Student: The target is an SRPBCC domain-containing protein from Actinomycetes.

Target sequence: MSRHTGTAPTTPAASDTQHTYTLVRELDASAAEIFAAWTTPERYERWAGAEPGSVRMDVRPGGAWQAVMLVPGGQRAPIGGTYREVESGRRLVLDMELPGEAEPTVMTMELAERSQGAERPEGGRTRLTLSQVCASAAERDMAEEGSGMLLDSLTAHLAER

Starting minibinder: MTAEEVEKLLDELIEIAEKDPKIDPNILKILKRHRKIIKKAPPEERPKLARSFLIPLVMMPSN

Predicted complex (target, then binder):
């Protein structure tokens, strides 16, 4: 059984990299605040670009979520899924279901707040890690770019306070 | 949505982004890159890959 089987030559990856991306951001906000931005419907609507009033979230393992996303050009994309793991202020694992997909895609967000002295008392600084396992290298590359823009929007949202 | 509908939507979004200066230029760049990825795919893989564009699309903010 072993690792000598011919593998994907395009991704000299760690042991189990079936087309995964990982994005990291250092944010000037507390982990609790970032987690709230992802789990508060009215905030998510603003920074992620969903139709106002469309987001519903039952933020617990097995809970459902849904949104109507406003894509460029004013079109609407209804999406939804289920939370798999919810660890307030630290970790959120959810799936996203799209019409016509055989399997939902799973996204993982992790937060690690740094205990820096009192230099920035209004929220500290948090390392956000967002990752996703995709079905192909092409799908991963597209998803990573979309998620990068989403995190840029989150960063801008947090800075507006 | 069918793969053809998604590819048509992608073309429309690119046209909109090219004409609207309020849309982040990085959005246009990414949309064009995704279109190239889909067009380069083998014909048998292209419909699934086109539908997969909906995932990154909903992760992109509209503005």
């Amino acid at each position: 059984m072993s690792r000598h089987t011919g593998t994907a030559p395009t991704t000299p990856a760690a042991s189990d990299t079936q087309h995964t991306y990982t994005l990291v951001r250092e944010l000037d906000a507390s982990a609790a605040e970032i987690f709230a931005a992802w789990t508060t419907p009215e905030r998510y609507e603003r920074w992620a670009g969903a139709e106002p009033g469309s987001v519903r979230m039952d933020v617990r393992p097995g809970g459902a979520w849904q949104a109507v996303m406003l894509v460029p050009g004013g079109q609407r994309a209804p999406i939804g899924g289920t939370y798999r793991e919810v660890e307030s202020g630290r970790r959120l694992v959810l799936d996203m279901e799209l019409p016509g997909e055989a399997e939902p895609t799973v996204m993982t967000m992790e937060l690690a707040e740094r205990s820096q002295g009192a230099e920035r008392p209004e929220g500290g600084r948090t390392r956000l890690t967002l990752s996703q396992v995709c079905a192909s290298a092409a799908e991963r590359d597209m998803a990573e770019e979309g998620s990068g823009m989403l995190l840029d929007s989150l960063t801008a949202h947090l800075a507006e306070r | 949505m069918t793969a053809e509908e998604v590819e048509k939507l992608l073309d429309e979004l690119i046209e909109i982004a090219e004409k609207d200066p309020k849309i982040d230029p990085n959005i246009l760049k990414i949309l064009k890159r995704h279109r190239k990825i889909i067009k380069k795919a083998p014909p048998e893989e292209r419909p699934k890959l086109a539908r997969s564009f909906l995932i990154p699309l909903v992760m992109m903010p509209s503005n």

Every structure and every effect on binding here is a computed prediction, not a measurement.

If the binder carried Ser52 to Gln, would binding get stronger?

Tutor: No, it is predicted to weaken. Ser52, in the binder's third helix, hydrogen-bonds to target Glu139. The longer glutamine may not fit that arrangement, but the variant has no reliable placement to confirm this.

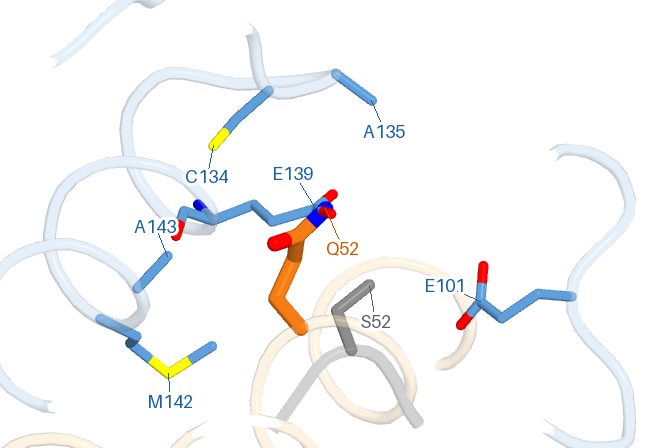
Ser52 to Gln overlaid on the parent's pose near target Glu139 and Met142, with the old side chain gray, the new one orange and target residues blue. These views use one predicted model apiece and draw its polar contacts as dashes; a bond that most other predictions lack is treated as absent in the text.

Student: What happens with Arg33 to Thr plus Leu49 to Ala?

Tutor: Binding likely goes down. Arg33, in the binder's second helix, forms a salt bridge with target Glu145, while Leu49 in the third rests against target Ala138, Glu139 and Met142. The variant's pose is uncertain, and either the lost charge or the lost bulk could be responsible.

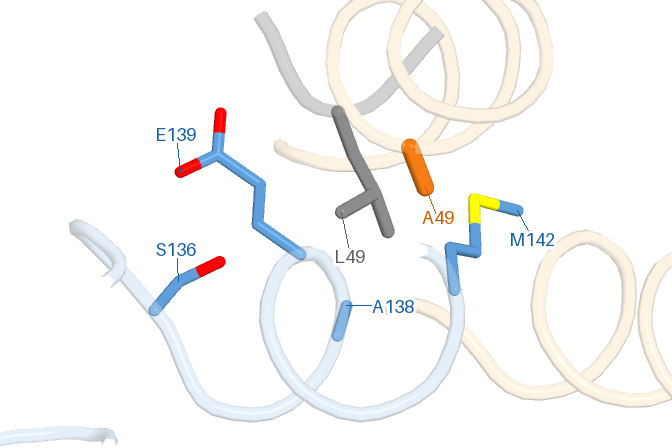
Leu49 to Ala beside target Ala138, Glu139 and Met142.

Student: Is binding preserved with Arg33 to Leu and Val58 to Ile?

Tutor: No, it is predicted to fall. Leucine cannot form the salt bridge, and isoleucine adds bulk where binder Val58 meets the target's strand residues Met69 and Ile79. With no dependable pose, neither mutation can be singled out.

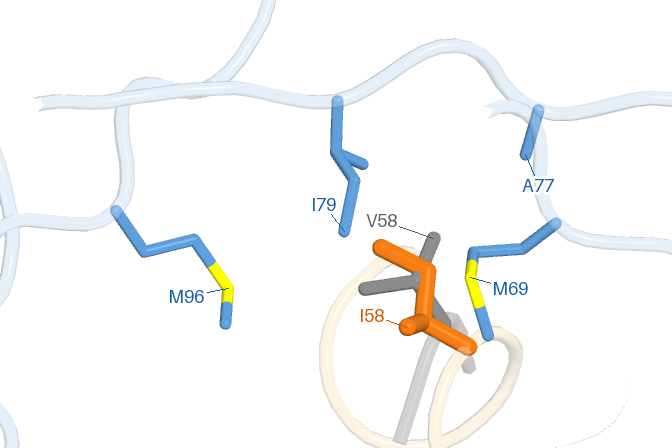
Val58 to Ile beside target Met69 and Ile79.

Student: Would Ile38 to Phe with Pro61 to Asn strengthen binding?

Tutor: Yes, it is expected to, and this becomes the parent. The binder shifts. Its Ile38 touched target Met142, whereas Phe38 has no consistent target contact. Position 61, late in the third helix, leaves target Met149 for Val71 and Pro72. Binder Ser52 also trades Glu139 for Met142. Removing proline's rigid ring may permit the rearrangement, though the mutations arrive together.

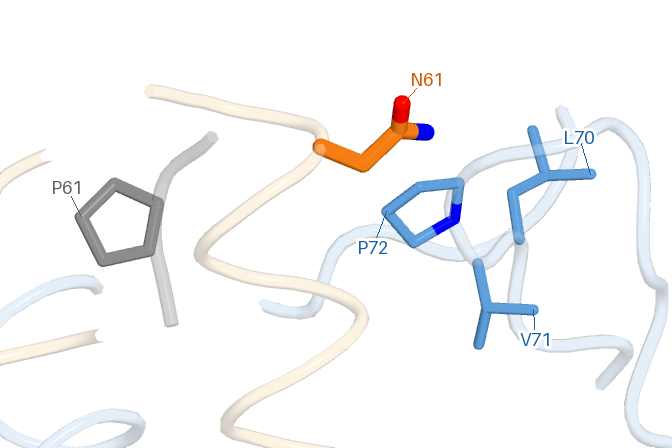
Pro61 to Asn near target Leu70, Val71 and Pro72, with the old binder overlaid on the new pose.

Student: What does Leu9 to Lys do?

Tutor: Binding likely stays put, so the parent is kept. Leu9, in the binder's first helix, lies against target Val71 and Gln75, while lysine only grazes Gln75. Those leucine contacts seem dispensable.

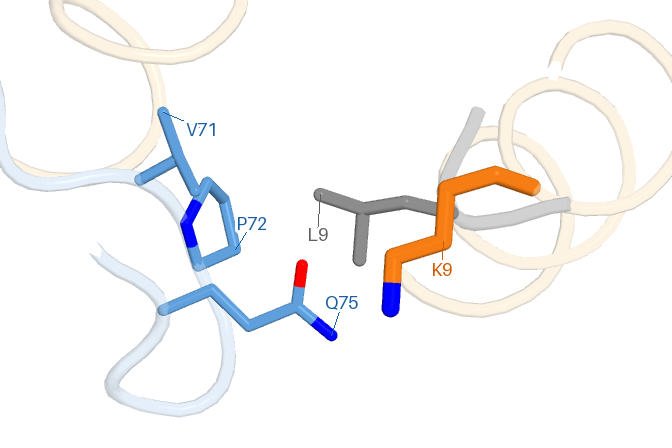
Leu9 to Lys near target Val71 and Gln75.

Student: Does binding survive changing Asn61 back to Pro?

Tutor: It is predicted to weaken, and the pose becomes uncertain. Binder Asn61 sits against target Val71 and Pro72, and proline may restrict the backbone too much for that fit. So asparagine appears to matter in this parent, and Phe38 does not suffice without it.

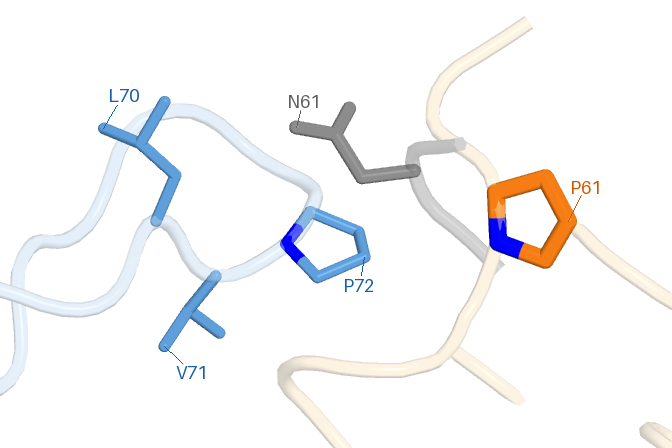
Asn61 to Pro beside target Leu70, Val71 and Pro72.

Student: Would Arg51 to Lys with Met59 to Ile bind more strongly?

Tutor: No, the prediction is far weaker binding, with no trustworthy pose. In the binder's third helix, Arg51 leans on target Leu98, and Met59 reaches target Met149 and Ser153. Lysine keeps the charge but lacks arginine's broad tip, and isoleucine is shorter and stiffer than methionine. Either could spoil the fit.

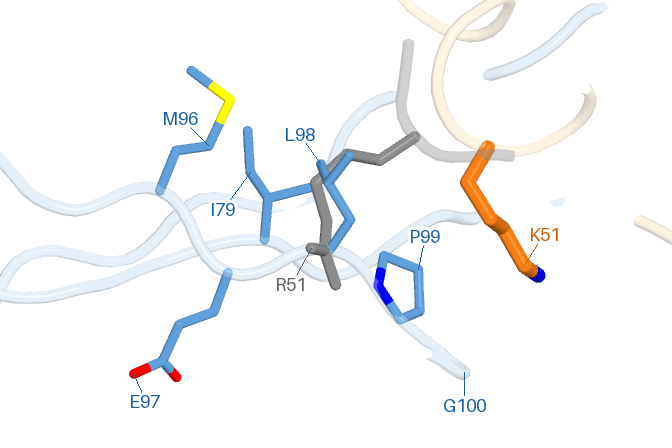
Arg51 to Lys near target Leu98 and Pro99.

Student: What happens with Leu54 to Tyr and Leu57 to Phe?

Tutor: Binding likely drops. These third-helix positions keep their target partners, Ala77 for 54 and Val71 for 57, so the contacts don't explain it. Perhaps one or both rings are too bulky against the target's strands.

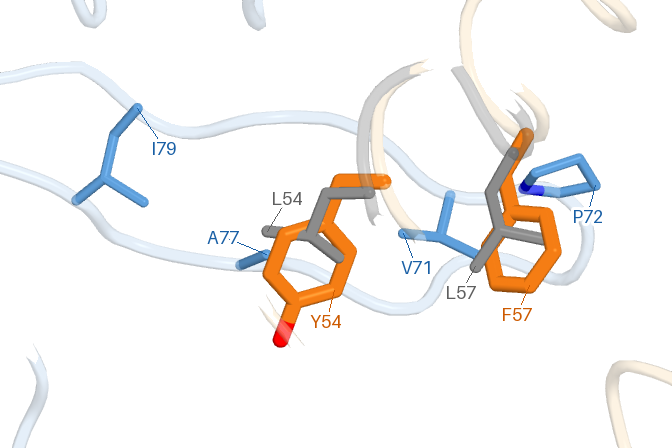
Leu54 to Tyr and Leu57 to Phe beside target Ala77 and Val71.

Student: Is binding preserved with Ser52 to Gln in the current parent?

Tutor: Preserved and greatly improved, by prediction, so it is carried forward. Binder Ser52 now touches target Met142 and Ala143, and glutamine keeps both while extending to Glu139. Binder Leu54 also gains target Met69, although some contacts elsewhere lapse. In the starting design, this mutation removed serine's hydrogen bond. After the shift that bond is already gone, which may be why extra length now pays.

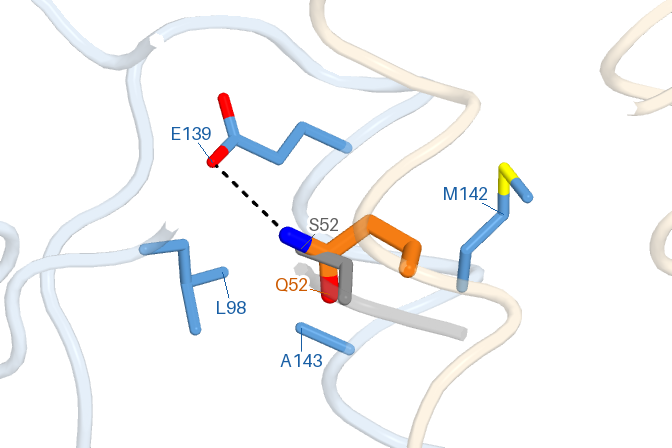
Ser52 to Gln beside target Glu139, Met142 and Ala143.

Student: Would Leu54 to Ala strengthen binding?

Tutor: No, it is expected to weaken it. Binder Leu54 rests on target Met69, whereas alanine only brushes Val71. New contacts from binder Ile55 and Leu57 apparently don't compensate. A medium-sized hydrophobic side chain seems to suit this spot.

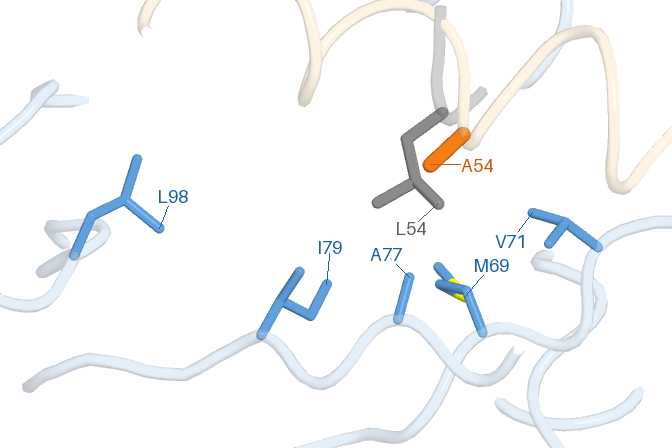
Leu54 to Ala near target Met69 and Val71.

Student: What about Arg33 to Tyr?

Tutor: Binding likely falls sharply, and the binder has no convincing placement. Its Arg33 both lies against target Glu145 and pairs with its charge. Tyrosine can donate a hydrogen bond, but its long, rigid, neutral side chain may be unable to aim one there.

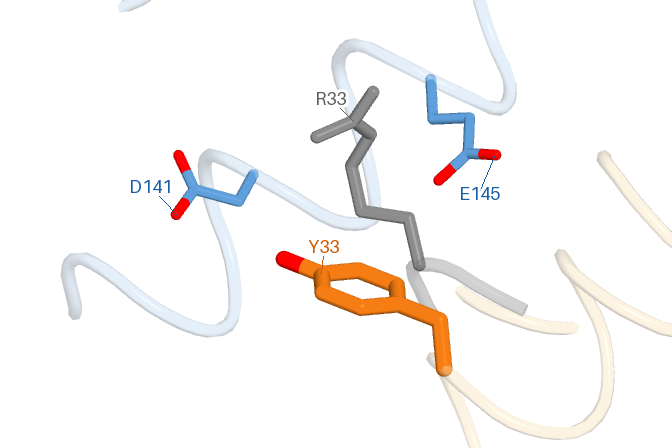
Arg33 to Tyr near target Asp141 and Glu145.

Student: Is binding preserved with Leu13 to Phe and Arg33 to His?

Tutor: It is predicted to improve, and both enter the parent. In the binder's first helix, Phe13 keeps leucine's contact with target Pro72, and aromatic rings often sit well on proline. Binder His33 stays against target Glu145, with a hydrogen bond replacing the salt bridge. A well-placed donor may therefore be enough, though the gain can't be assigned to either mutation.

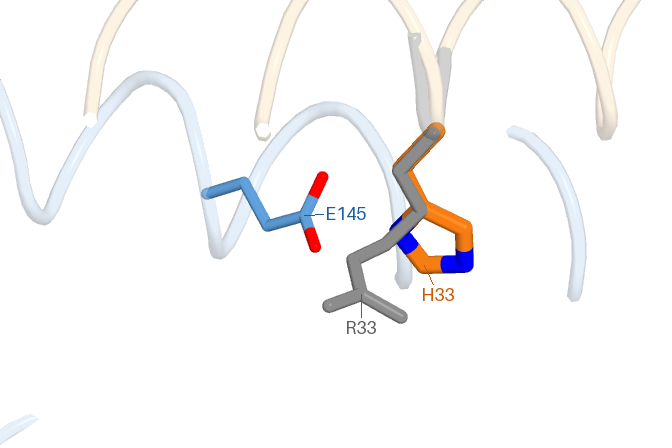
Arg33 to His beside target Glu145.

Student: If the binder carried Leu49 to His, would binding get stronger?

Tutor: No, it is computed to be much weaker, without a reliable pose. Binder Leu49 covers target Ala138, Glu139 and Met142. Despite the glutamate, this patch seems to want nonpolar packing, which a flat, polar ring supplies poorly.

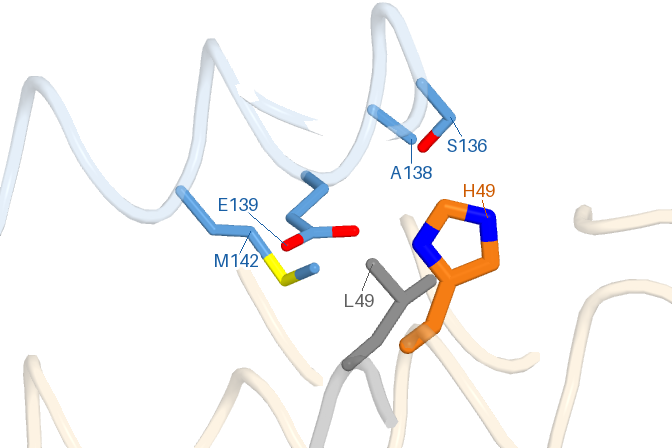
Leu49 to His beside target Ala138, Glu139 and Met142.

Student: What happens with Pro56 to Val?

Tutor: Binding likely goes down. Both residues touch target Met149, but binder Leu54 loses target Met69 while binder Met59 gains target Leu150. Proline may shape the third helix in a way that keeps its neighbours seated.

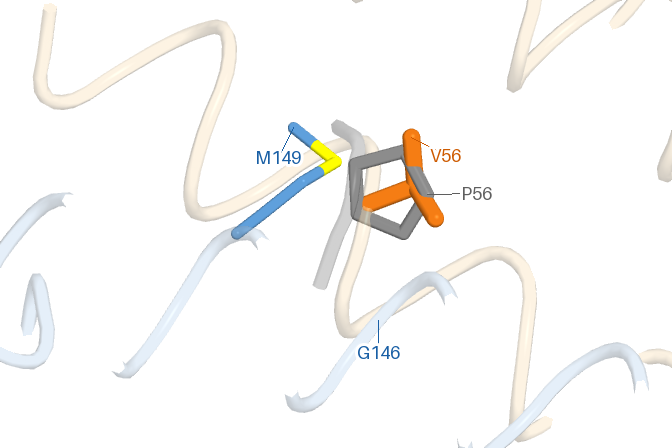
Pro56 to Val beside target Gly146 and Met149.

Student: Is binding preserved with Ser62 to Lys?

Tutor: Yes, and predicted to improve, making this the parent. Near the binder's C-terminus, Ser62 only skims target Gly49. Lysine settles against it and hydrogen-bonds to the backbone of target Arg46, so its reach probably helps. Binder Arg51 also gains a salt bridge with target Glu101.

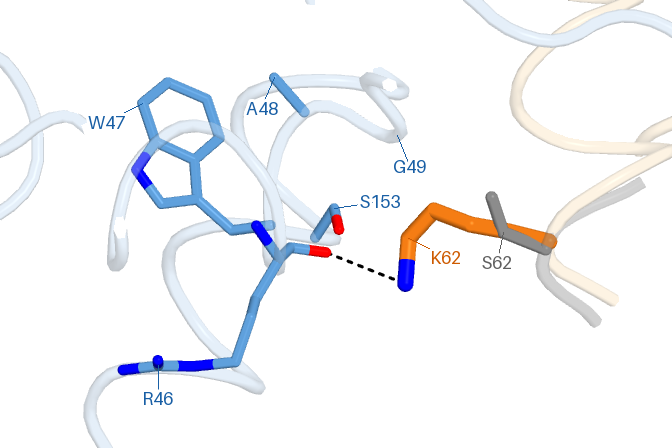
Ser62 to Lys near target Arg46 and Gly49.

Student: Would Ile30 to Met strengthen binding?

Tutor: No, weaker binding is predicted, so the parent stays. Ile30, in the binder's second helix, touches target Met149. Methionine keeps that contact and adds Glu145, but binder Pro56 loses Met149. The longer side chain may disturb the packing they share.

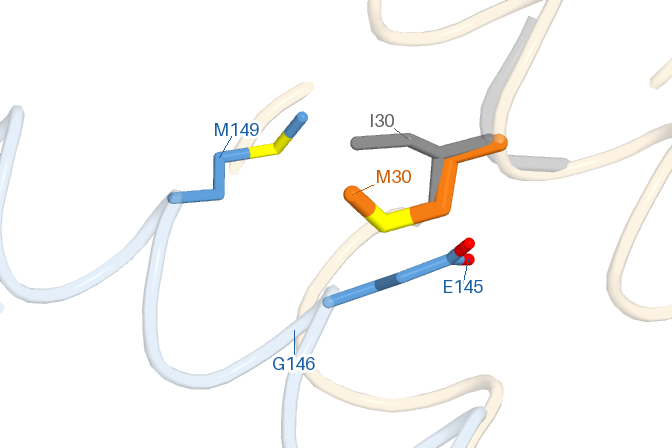
Ile30 to Met beside target Glu145 and Met149.

Student: Which design comes out best overall?

Tutor: The one combining Leu13 to Phe, Arg33 to His, Ile38 to Phe, Ser52 to Gln, Pro61 to Asn and Ser62 to Lys. It is predicted to bind far better than the start, with a confidently modelled interface.

Final sequence: MTAEEVEKLLDEFIEIAEKDPKIDPNILKILKHHRKIFKKAPPEERPKLARQFLIPLVMMNKN

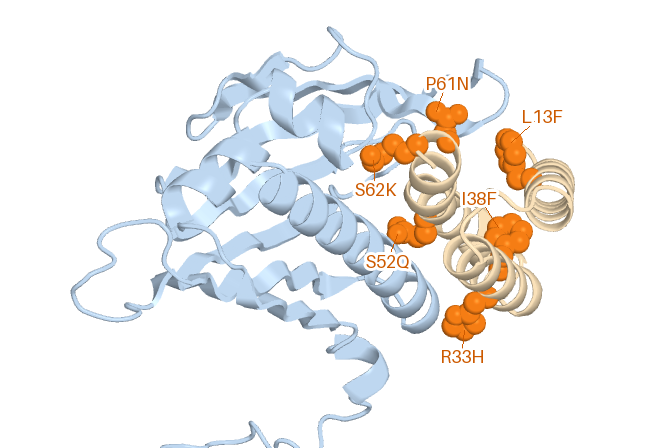
The final complex, with the target pale blue, the binder pale orange and side chains that differ from the start as orange spheres.

Student: What does this target want from a binder?

Tutor: The predictions favor close, mostly nonpolar packing along the target helix bearing Met142 and Met149. Binder Ile37, Leu49 and Phe53 gather around the former, and Ile27, Ile30, Pro56 and Met59 around the latter. Against the target's strands, they favor medium-sized hydrophobic residues at binder positions 54, 57 and 58, with Phe13 and Asn61 by target Pro72.

Among the binder's polar residues, they favor histidines at 33 and 34 bonding to target Glu145, Arg51 pairing with target Glu101, and Lys62 reaching the target backbone. Gln52 is favored only in the shifted pose.

They disfavor Met30, Tyr33, His49, Ala54, Val56 and a return to Pro61 in the binder. The paired aromatics at 54 and 57, and Lys51 with Ile59, are also best avoided, though each pair is judged only as a whole.